Fitting an antibody to a retrotransposon Pol protein

A tyrosine on one of the target's helices sits at the heart of this site, with the antibody's heavy-chain loops gathered around its ring. The target is a sequence from the retrovirus-related Pol polyprotein of transposon TNT 1-94, and the binder is an antibody Fv. Every structure and binding outcome here is computed, and none is measured.

Target sequence: MDNYPNISSYCQELKTLSDQLSNVGAPVSNQRLVLQLIAGLNENYDCVATFIQQRNPLPPFYEARSRLILEETRKAKQVTAIAIALLTPPSSPPTVPTMMPLPMDEI

Starting antibody: VH: QVQLVESGGGVVQPGRSLRLSCAASGFTFSNYAMHWVRQAPGKGLEWVAIIFLDEDLKYYADSVKGRFTISRDNSKNTLHLQMNSLRAEDTAIYYCARVPPDDDDYGSYIYMDVWGQGTTVTVSS VL: QSVLTQPPSVSEAPRQRVTISCSGSSSNIGSNGVNWYQQFPGKAPKLLIYYANKRPSGVSDRFSGSKSGTSASLAISGLQSEDEAYYYCAAEDYSGIHEVFGGGTKLTVL

Backbone model:
């Protein structure tokens, strides 16, 4: 996953590899494909990966992908919201005047 | 005999609401992601919305975001599209379509293997 | 403007072969599979080809698909009058969440 700019690119590579294996008579089950998807995620996705793994049976690959893209979008919005808050003068003192880490899972 | 049957279309004025339904039969509805796709008169196909097996996973075309809501009721095997603040450009035939479940050879891709016959929505003064 | 570009119409004589082109970009066809739908007038679309070249059960082997780079083709051999329809290409967008469609190609059998 770390060699890919985003979840969509990572997922596209997994789909390509799955198709290559299917074309040579070694098809990959949905369970294996979803587990491989999860195994290649970085630690920033540990919570959502656990959520996906708890499904019995595992979701289809396209649903697992959609869940990860939603999480990617949420993390991007959270980073933007923190940046805006740090650049905006408070209208009243913050309840907790601490420098918060970025909401993304730490690298 | 896999079947999808849309209903709830009609003629309405701009700014009004309609609720479309899609009744599914012949398959395990809860195992399929579902689409709404529309086709304006004399025009091509336009994707409207998708809902996944997890009903909290939903996505919309920019042209309908904030106005339309996709939902599903797995206990009744029905898909819904709530259409609010309707505009003339929403005039179309609305199709529901299913995304096939995982397949060892071909799972993991979004395409629409079964379509309903469509329900017509006309938004005019 | 449709995201994928198709010719508005093609025509060919019975028993001949026709190809319908579909042009996209690296963000859709270049990165993803291509699907083809057939639509007769007044009817719902029907899946013909998925993931560039695969046929669902019940689709004639006269229909074949291919993809190269950011372009795809649908080929129909042994043309019959009942092949007169609209043909739409579609591909997953870059995100992989939904499909984007071509504008459709009307096939006329002469």

The tyrosine is Tyr62. Antibody residues always carry VH or VL and are numbered sequentially along each chain, while residues without a prefix belong to the target. Each design is built on the best one so far, the baseline, and compared with it.

Problem: The first design combines VH p.Phe52Val, VH p.Leu53His and VH p.Ser108Val. In the baseline, VH Phe52 lies against Tyr62, Glu63 and Ser66, VH Leu53 touches Pro60 and hydrogen-bonds through its backbone to Glu63, and VH Ser108 meets Phe61. True or false: the two antibodies are predicted to bind about equally?

Solution: False, the design is predicted to bind far worse, and it has no reliable placement on the target. Losing the ring beside Tyr62 may leave a gap, though any of the changes could be responsible.

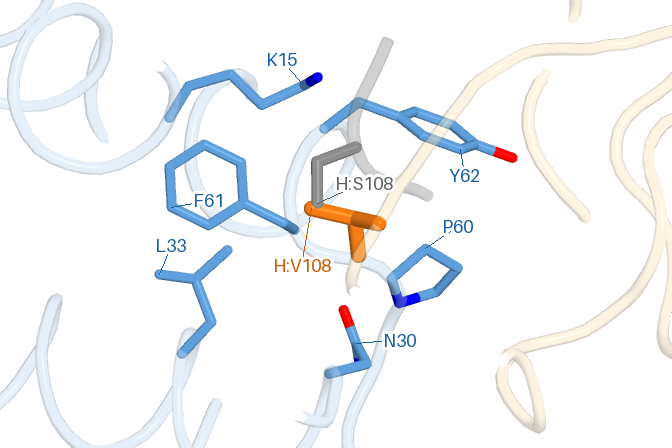
VH p.Ser108Val near target Pro60, Phe61 and Tyr62, with the old side chain gray, the new one orange and target residues blue. Dashes in these pictures mark polar contacts in a single prediction; some don't hold up in repeat predictions, and the text doesn't count them.

Problem: VH p.Phe52Tyr adds a hydroxyl to that same ring, and VH p.Val99Leu lengthens a CDR-H3 side chain resting on Tyr62. Would the prediction prefer this design to the baseline?

Solution: Yes, it is predicted to bind better, and it becomes the baseline. VH Tyr52 keeps the old ring's contacts and adds a hydrogen bond to Ser66, while VH Leu99 stays against Tyr62. Elsewhere, VH Leu57 reaches Leu70, VH Asp102 hydrogen-bonds to Asn30 and VH Tyr106 meets Ser22. Adding a polar contact while preserving the packing probably helps, but the two changes share the credit.

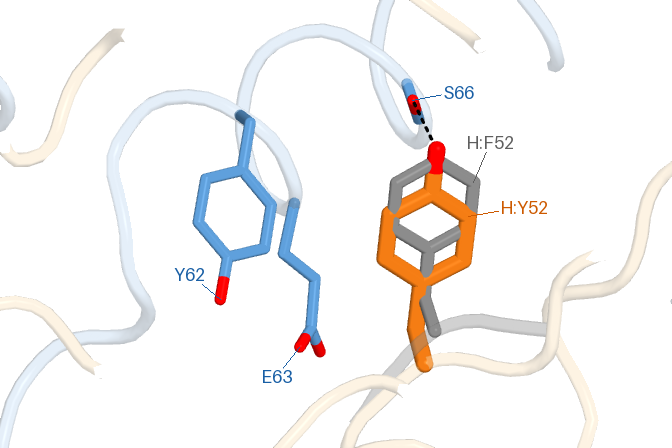
VH p.Phe52Tyr with target Tyr62, Glu63 and Ser66.

Problem: VL p.Tyr51His replaces a ring that touches and hydrogen-bonds to Asp19. VL p.Glu92Trp replaces an acid that forms salt bridges with Lys15 and Arg65. Is predicted binding tighter, looser or the same?

Solution: Far looser, with no trustworthy pose. Tryptophan is bulky and cannot balance two positive charges, a plausible cause, although the histidine may contribute.

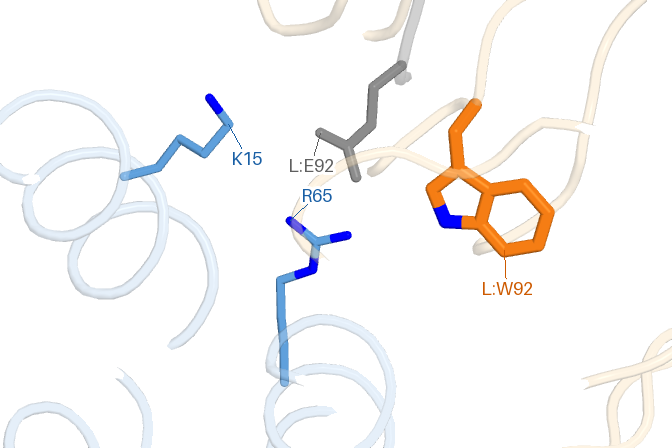
VL p.Glu92Trp with target Lys15 and Arg65.

Problem: VH p.Leu53Val shortens the side chain on Pro60. VH p.Asp54Arg reverses the charge of a residue that pairs with Arg67 and sits near the like-charged Glu63, to which its backbone hydrogen-bonds. True or false: these changes raise predicted affinity?

Solution: False, predicted affinity falls sharply and the antibody's position becomes uncertain. Arginine might suit Glu63, but it would also trade a salt bridge with Arg67 for repulsion. The valine's share is unknown.

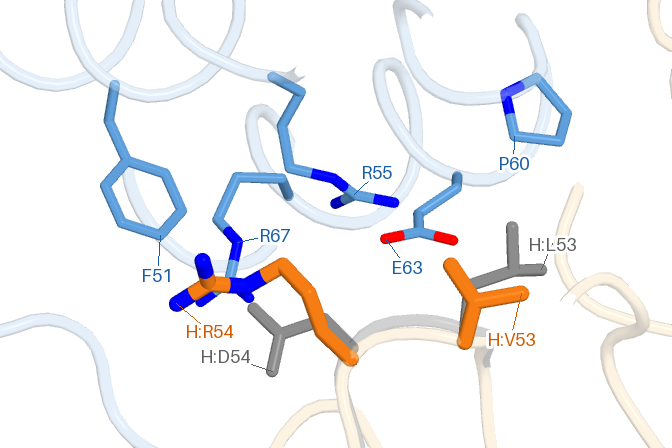
VH p.Leu53Val and VH p.Asp54Arg, overlaid on the baseline pose, with target Pro60, Glu63 and Arg67.

Problem: VH Leu57 rests against Ser66, Arg67 and Leu70, and the backbone of VL Gly96 hydrogen-bonds to Arg65. Do VH p.Leu57Glu and VL p.Gly96Ser strengthen the modelled hold?

Solution: No, it becomes far weaker, and no convincing complex emerges. Despite the nearby arginine, glutamate may be a poor replacement for a nonpolar surface against Leu70. Serine could also disturb a backbone shape that glycine allows.

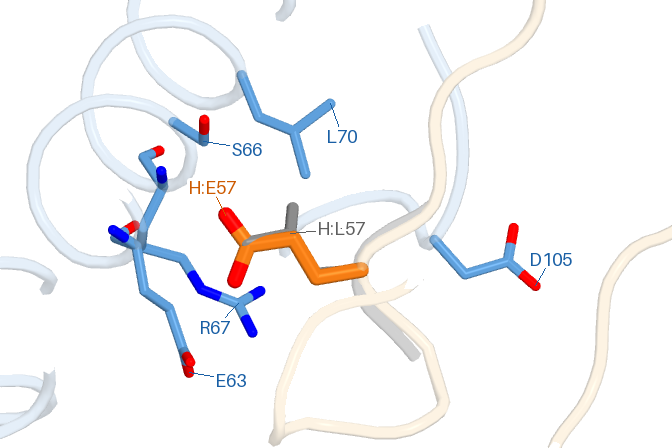
VH p.Leu57Glu, overlaid on the baseline pose, with target Ser66, Arg67 and Leu70.

Problem: VH p.Leu57Tyr puts a ring in place of that leucine, and VL p.Ser31Thr alters a residue whose backbone hydrogen-bonds to Gln12. Is predicted binding enhanced?

Solution: No, it is greatly diminished, and the docking is too uncertain to read contacts from. Both changes add bulk, so crowding at either position is possible.

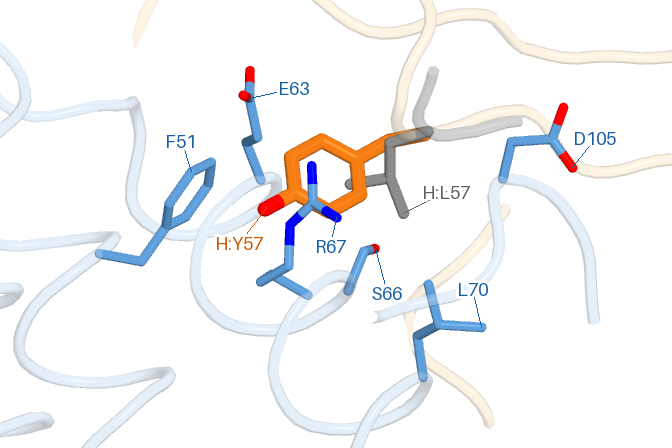
VH p.Leu57Tyr, overlaid on the baseline pose, with target Ser66, Arg67 and Leu70.

Problem: This design carries VH p.Gly107Trp, VL p.Asn32Ile and VL p.Tyr94Leu. VH Gly107 only grazes Asn30, Phe61 and Tyr62, VL Asn32 hydrogen-bonds to Lys15, and VL Tyr94 touches Ser8 and hydrogen-bonds to Ser9. The claim is that predicted binding stays about equal. True or false?

Solution: False, it is predicted to be worse. VH Trp107 does settle against Leu33 and Phe61, but both new VL side chains lose their predecessors' hydrogen bonds and hardly reach the target. VH Leu57 also leaves Leu70, and VH Tyr106 leaves Ser22. The new packing apparently cannot make up for these losses.

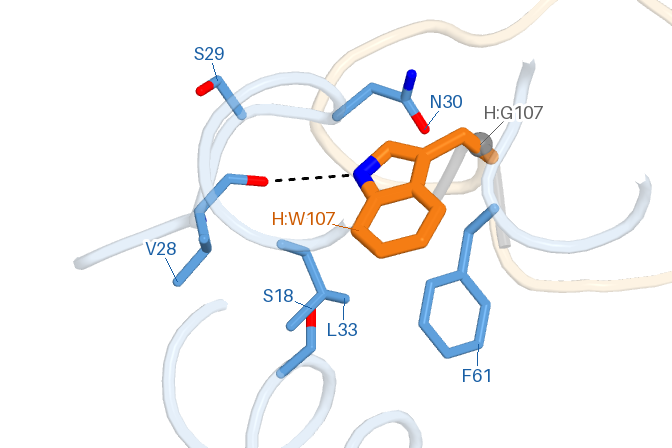
VH p.Gly107Trp with target Asn30, Leu33 and Phe61.

Problem: VH p.Ser108Asp, VH p.Tyr109Gly and VH p.Ile110Glu rewrite a stretch of CDR-H3. VH Ser108 touches Lys15 and Phe61, VH Tyr109 touches Lys15 and hydrogen-bonds to Asp19, and VH Ile110 lies on Tyr62. Would this design be preferred for predicted binding?

Solution: No, the baseline is far ahead, and the design finds no dependable pose. Acids beside aromatic rings are probably costly to bury, and glycine has no side chain to offer Asp19.

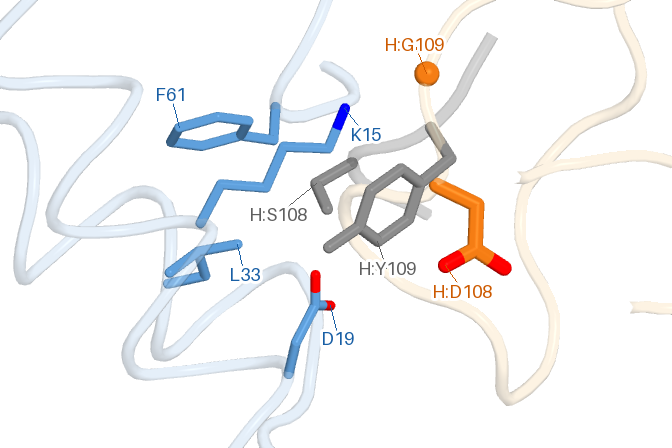
VH p.Ser108Asp and VH p.Tyr109Gly with target Lys15, Asp19 and Phe61.

Problem: VH p.Tyr109Asn and VH p.Ile110Val shrink the side chains facing Lys15 and Asp19, and Tyr62, respectively. They come with VL p.Ala52Asn, at a position with no steady target contact. What is the predicted verdict: tighter, looser or the same?

Solution: Far tighter, and this is the new baseline. VH Asn109 hydrogen-bonds to both Lys15 and Asp19, VH Val110 stays on Tyr62, and VL Asn52 still makes no lasting contact. New hydrogen bonds join the VH Asp105 backbone to Ser22, VH Tyr106 to Asn23, and VL Asn32 to Gln12. Those from VH Asp102 to Asn30 and VL Tyr51 to Asp19 disappear, as does the contact of VH Ser108 with Lys15. An amide both accepts and donates hydrogen bonds, which likely suits a neighboring lysine and aspartate, though its effect is not isolated.

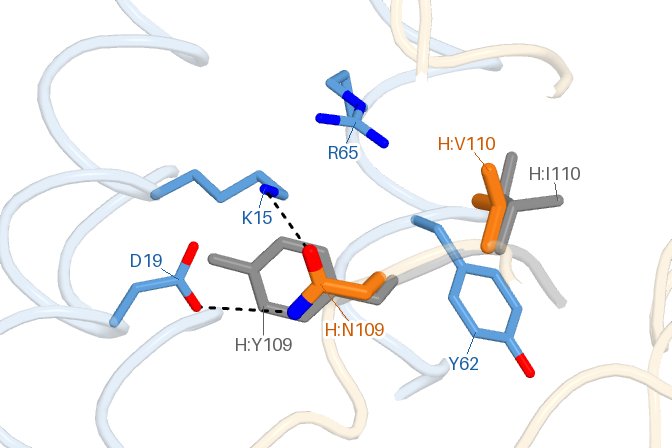
VH p.Tyr109Asn and VH p.Ile110Val with target Lys15, Asp19 and Tyr62.

Problem: VH p.Leu57Glu, at the leucine against Ser66, Arg67 and Leu70, now comes with VL p.Ser31Leu, where the backbone bonds to Gln12. True or false: the pair boosts predicted affinity?

Solution: False, it drops steeply in the prediction, and no pose can be trusted. This glutamate has now fared badly alongside two different changes, which casts suspicion on it without proving the case.

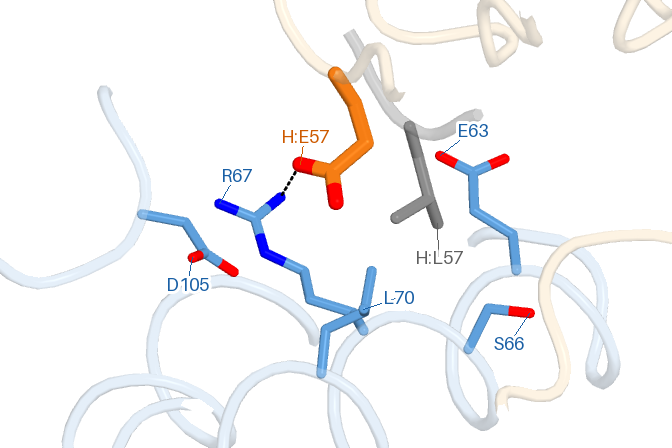
VH p.Leu57Glu with target Glu63, Ser66, Arg67 and Leu70.

Problem: VH Tyr106 lies against Ser22 and hydrogen-bonds to Asn23, while VL Tyr51 rests on Asp19. Do VH p.Tyr106Asn and VL p.Tyr51Asp strengthen the computed grip?

Solution: No, it weakens. VH Asn106 only brushes Ser18, Val28 and Leu33, and VL Asp51 puts a negative charge beside Asp19. The hydrogen bonds from VH Asp105 to Ser22, VH Asn109 to Asp19 and VL Asn32 to Gln12 also go. Lost ring contacts and charge repulsion may both matter.

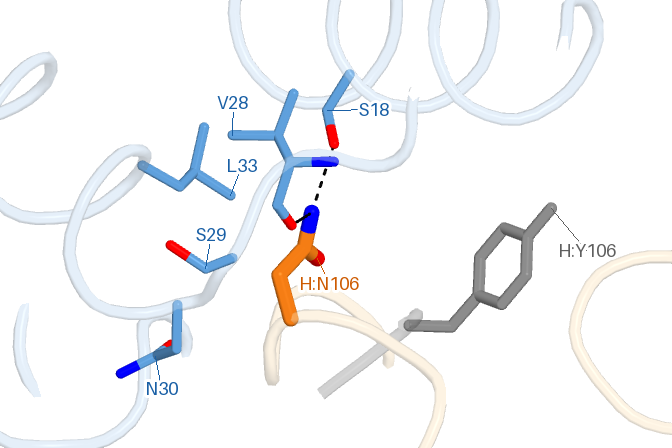
VH p.Tyr106Asn, with the baseline overlaid on the new pose, near target Ser18, Val28 and Leu33.

Problem: VH p.Asn109Ser shortens the side chain bonded to Lys15 and Asp19, and VL p.Ser31Gly trims the residue whose backbone bonds to Gln12. Is modelled binding enhanced?

Solution: No, it is much diminished. VL Gly31 keeps its backbone bond, but VH Ser109 merely skims Lys15 and Tyr62. Hydrogen bonds to Ser22 and Asn23 vanish, along with the one from VL Asn32 to Gln12. Serine seems too short to span the charged pair, so the earlier gain is unlikely to reflect small size alone.

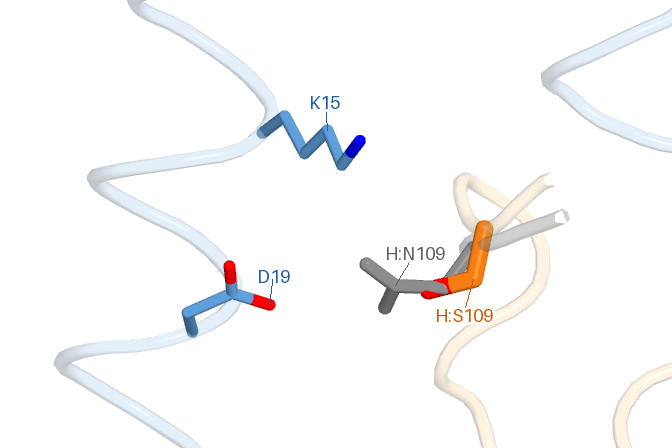
VH p.Asn109Ser with target Lys15 and Asp19.

Problem: VH p.Tyr59Val replaces a residue that touches Ser66 and hydrogen-bonds to the backbone at Ser66 and Leu70. VL p.Asn32Ser replaces one bonded to Gln12 and Lys15. True or false: design and baseline are expected to bind about equally?

Solution: False, the design is expected to bind far worse. VH Val59 touches Leu70 without hydrogen bonding, and VL Ser32 has no steady contact. VH Leu57 loses Ser66, VH Asp105 loses Pro27, and VH Asn109 loses its bond to Asp19. Both positions probably need reach as well as a polar tip.

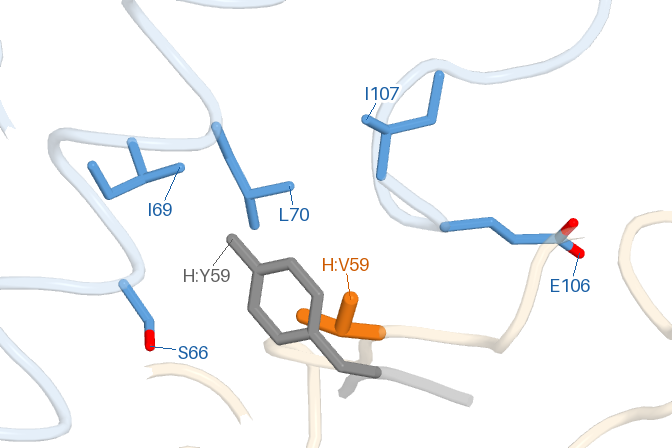
VH p.Tyr59Val with target Ser66, Ile69 and Leu70.

Problem: VH p.Leu57Asn puts a neutral polar group where leucine meets Ser66, Arg67 and Leu70, and is paired with VL p.Ser31Gly beside Gln12. Would the prediction favor this design?

Solution: No, it strongly favors the baseline, and the design's placement is unresolved. An earlier design with VL Gly31 still docked, so suspicion leans toward the loss of leucine's nonpolar surface.

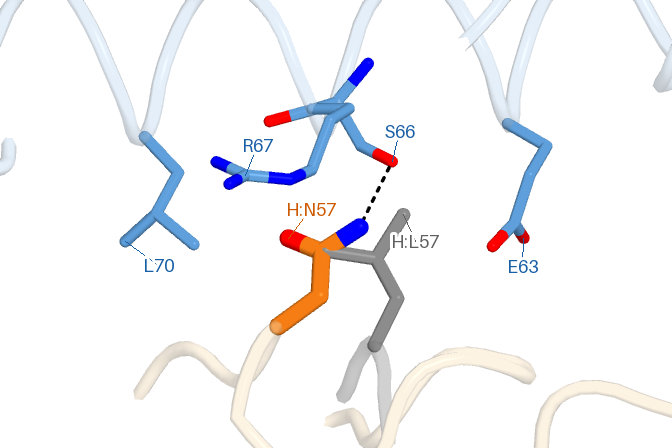
VH p.Leu57Asn with target Ser66, Arg67 and Leu70.

Problem: VH p.Leu57Phe offers a nonpolar ring at the same spot, and VH p.Leu99Val restores the starting residue against Tyr62. VH p.Asp105Gly alters a residue that touches Pro27 and bonds through its backbone to Ser22. Is predicted binding tighter, looser or the same?

Solution: Far looser, again without a credible pose. Leucine's shape may matter as much as its greasiness, but the other changes could equally thin the packing on Tyr62 or loosen CDR-H3.

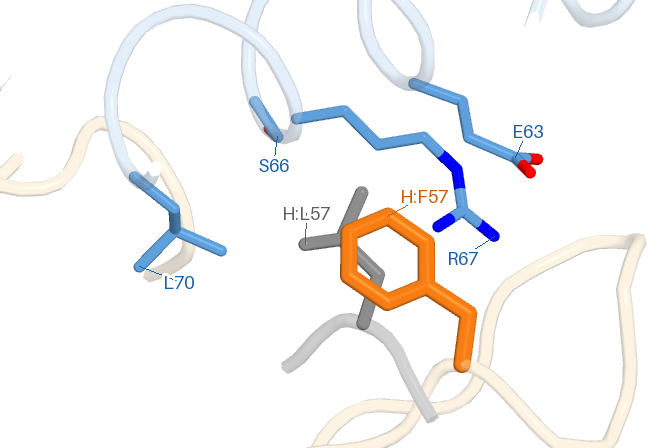
VH p.Leu57Phe with target Ser66, Arg67 and Leu70.

Problem: VH p.Ala33Asn enlarges a small residue touching Tyr62, VH p.Tyr52Phe takes the hydroxyl off the residue bonded to Ser66, and VH p.Asp105Gly again alters the contact with Ser22 and Pro27. True or false: predicted affinity rises?

Solution: False, it falls a long way, and the complex cannot be modelled with confidence. The starting antibody docks with VH Phe52, so that reversal is unlikely to explain everything. Crowding at Tyr62 or a floppier loop may contribute.

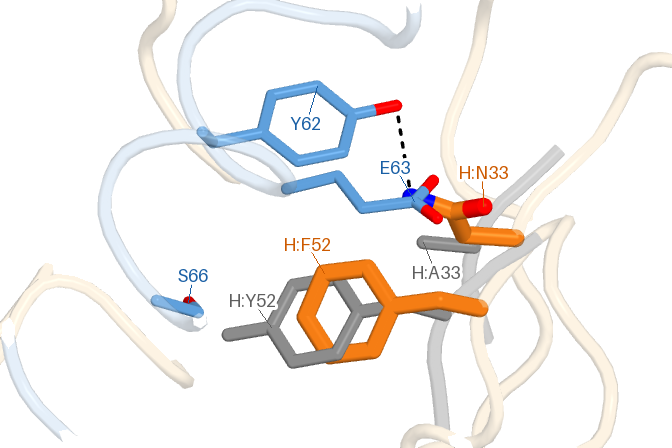
VH p.Tyr52Phe and VH p.Ala33Asn with target Tyr62, Glu63 and Ser66.

Problem: VH p.Tyr59His changes the ring bonded to the backbone at Ser66 and Leu70, and VL p.Tyr51Phe removes the hydroxyl from the ring on Asp19. Do they strengthen predicted binding?

Solution: No, it becomes far weaker. VH His59 hydrogen-bonds to Ser66 and touches Leu70, but the bonds to the target's backbone are gone. VL Phe51 stays on Asp19, while VH Tyr106 loses its bond to Asn23. Histidine may lack tyrosine's reach, though these modest shifts do not fully explain so large a drop.

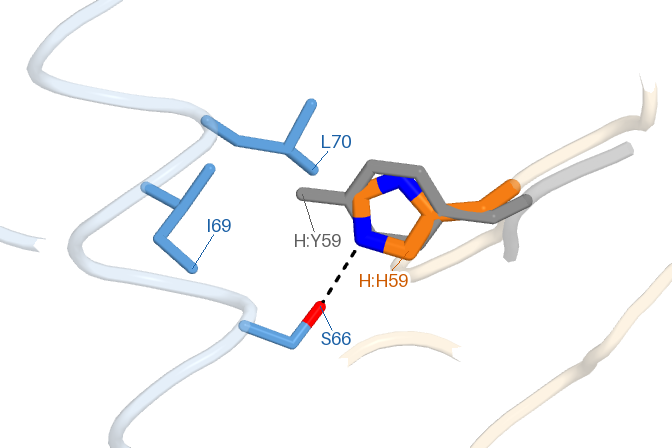
VH p.Tyr59His with target Ser66, Ile69 and Leu70.

The best design overall is the ninth, which carries VH p.Phe52Tyr, VH p.Val99Leu, VH p.Tyr109Asn, VH p.Ile110Val and VL p.Ala52Asn. It is predicted to bind far better than the starting antibody, with a confidently modelled interface.

Final antibody: VH: QVQLVESGGGVVQPGRSLRLSCAASGFTFSNYAMHWVRQAPGKGLEWVAIIYLDEDLKYYADSVKGRFTISRDNSKNTLHLQMNSLRAEDTAIYYCARLPPDDDDYGSNVYMDVWGQGTTVTVSS VL: QSVLTQPPSVSEAPRQRVTISCSGSSSNIGSNGVNWYQQFPGKAPKLLIYYNNKRPSGVSDRFSGSKSGTSASLAISGLQSEDEAYYYCAAEDYSGIHEVFGGGTKLTVL

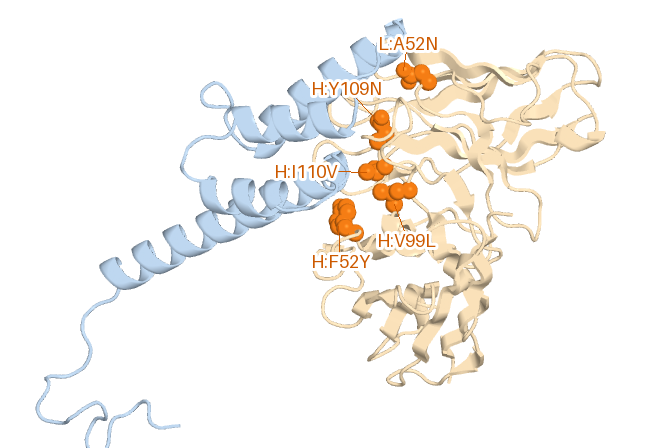
The whole final complex, with the target pale blue, the antibody pale orange and side chains that differ from the start as orange spheres.

What does this target want? Since the changes come in groups, advice on any single position is an inference. The predictions favor a largely nonpolar cradle for Tyr62, made from VH Ala33, VH Tyr52, VH Leu99 and VH Val110, with a backbone hydrogen bond from VH Pro100. Farther along that helix, they favor leucine at VH 57 against Leu70, and tyrosines at VH 52 and VH 59 that can hydrogen-bond to Ser66 and the nearby backbone.

The charged and polar patches call for matching partners: acids at VH 54 for Arg67 and at VL 92 for Lys15 and Arg65, and asparagines at VH 109 for Lys15 and Asp19 and at VL 32 for Gln12 and Lys15. Tyrosines at VH 106, VL 51 and VL 94 cover Ser22 and Asn23, Asp19, and Ser8 and Ser9, respectively. The predictions disfavor designs that give up those salt bridges, put an acid beside Asp19 or against the aromatic rings, replace VH Leu57 with a polar or aromatic residue, or shorten a polar side chain until it no longer reaches its partner.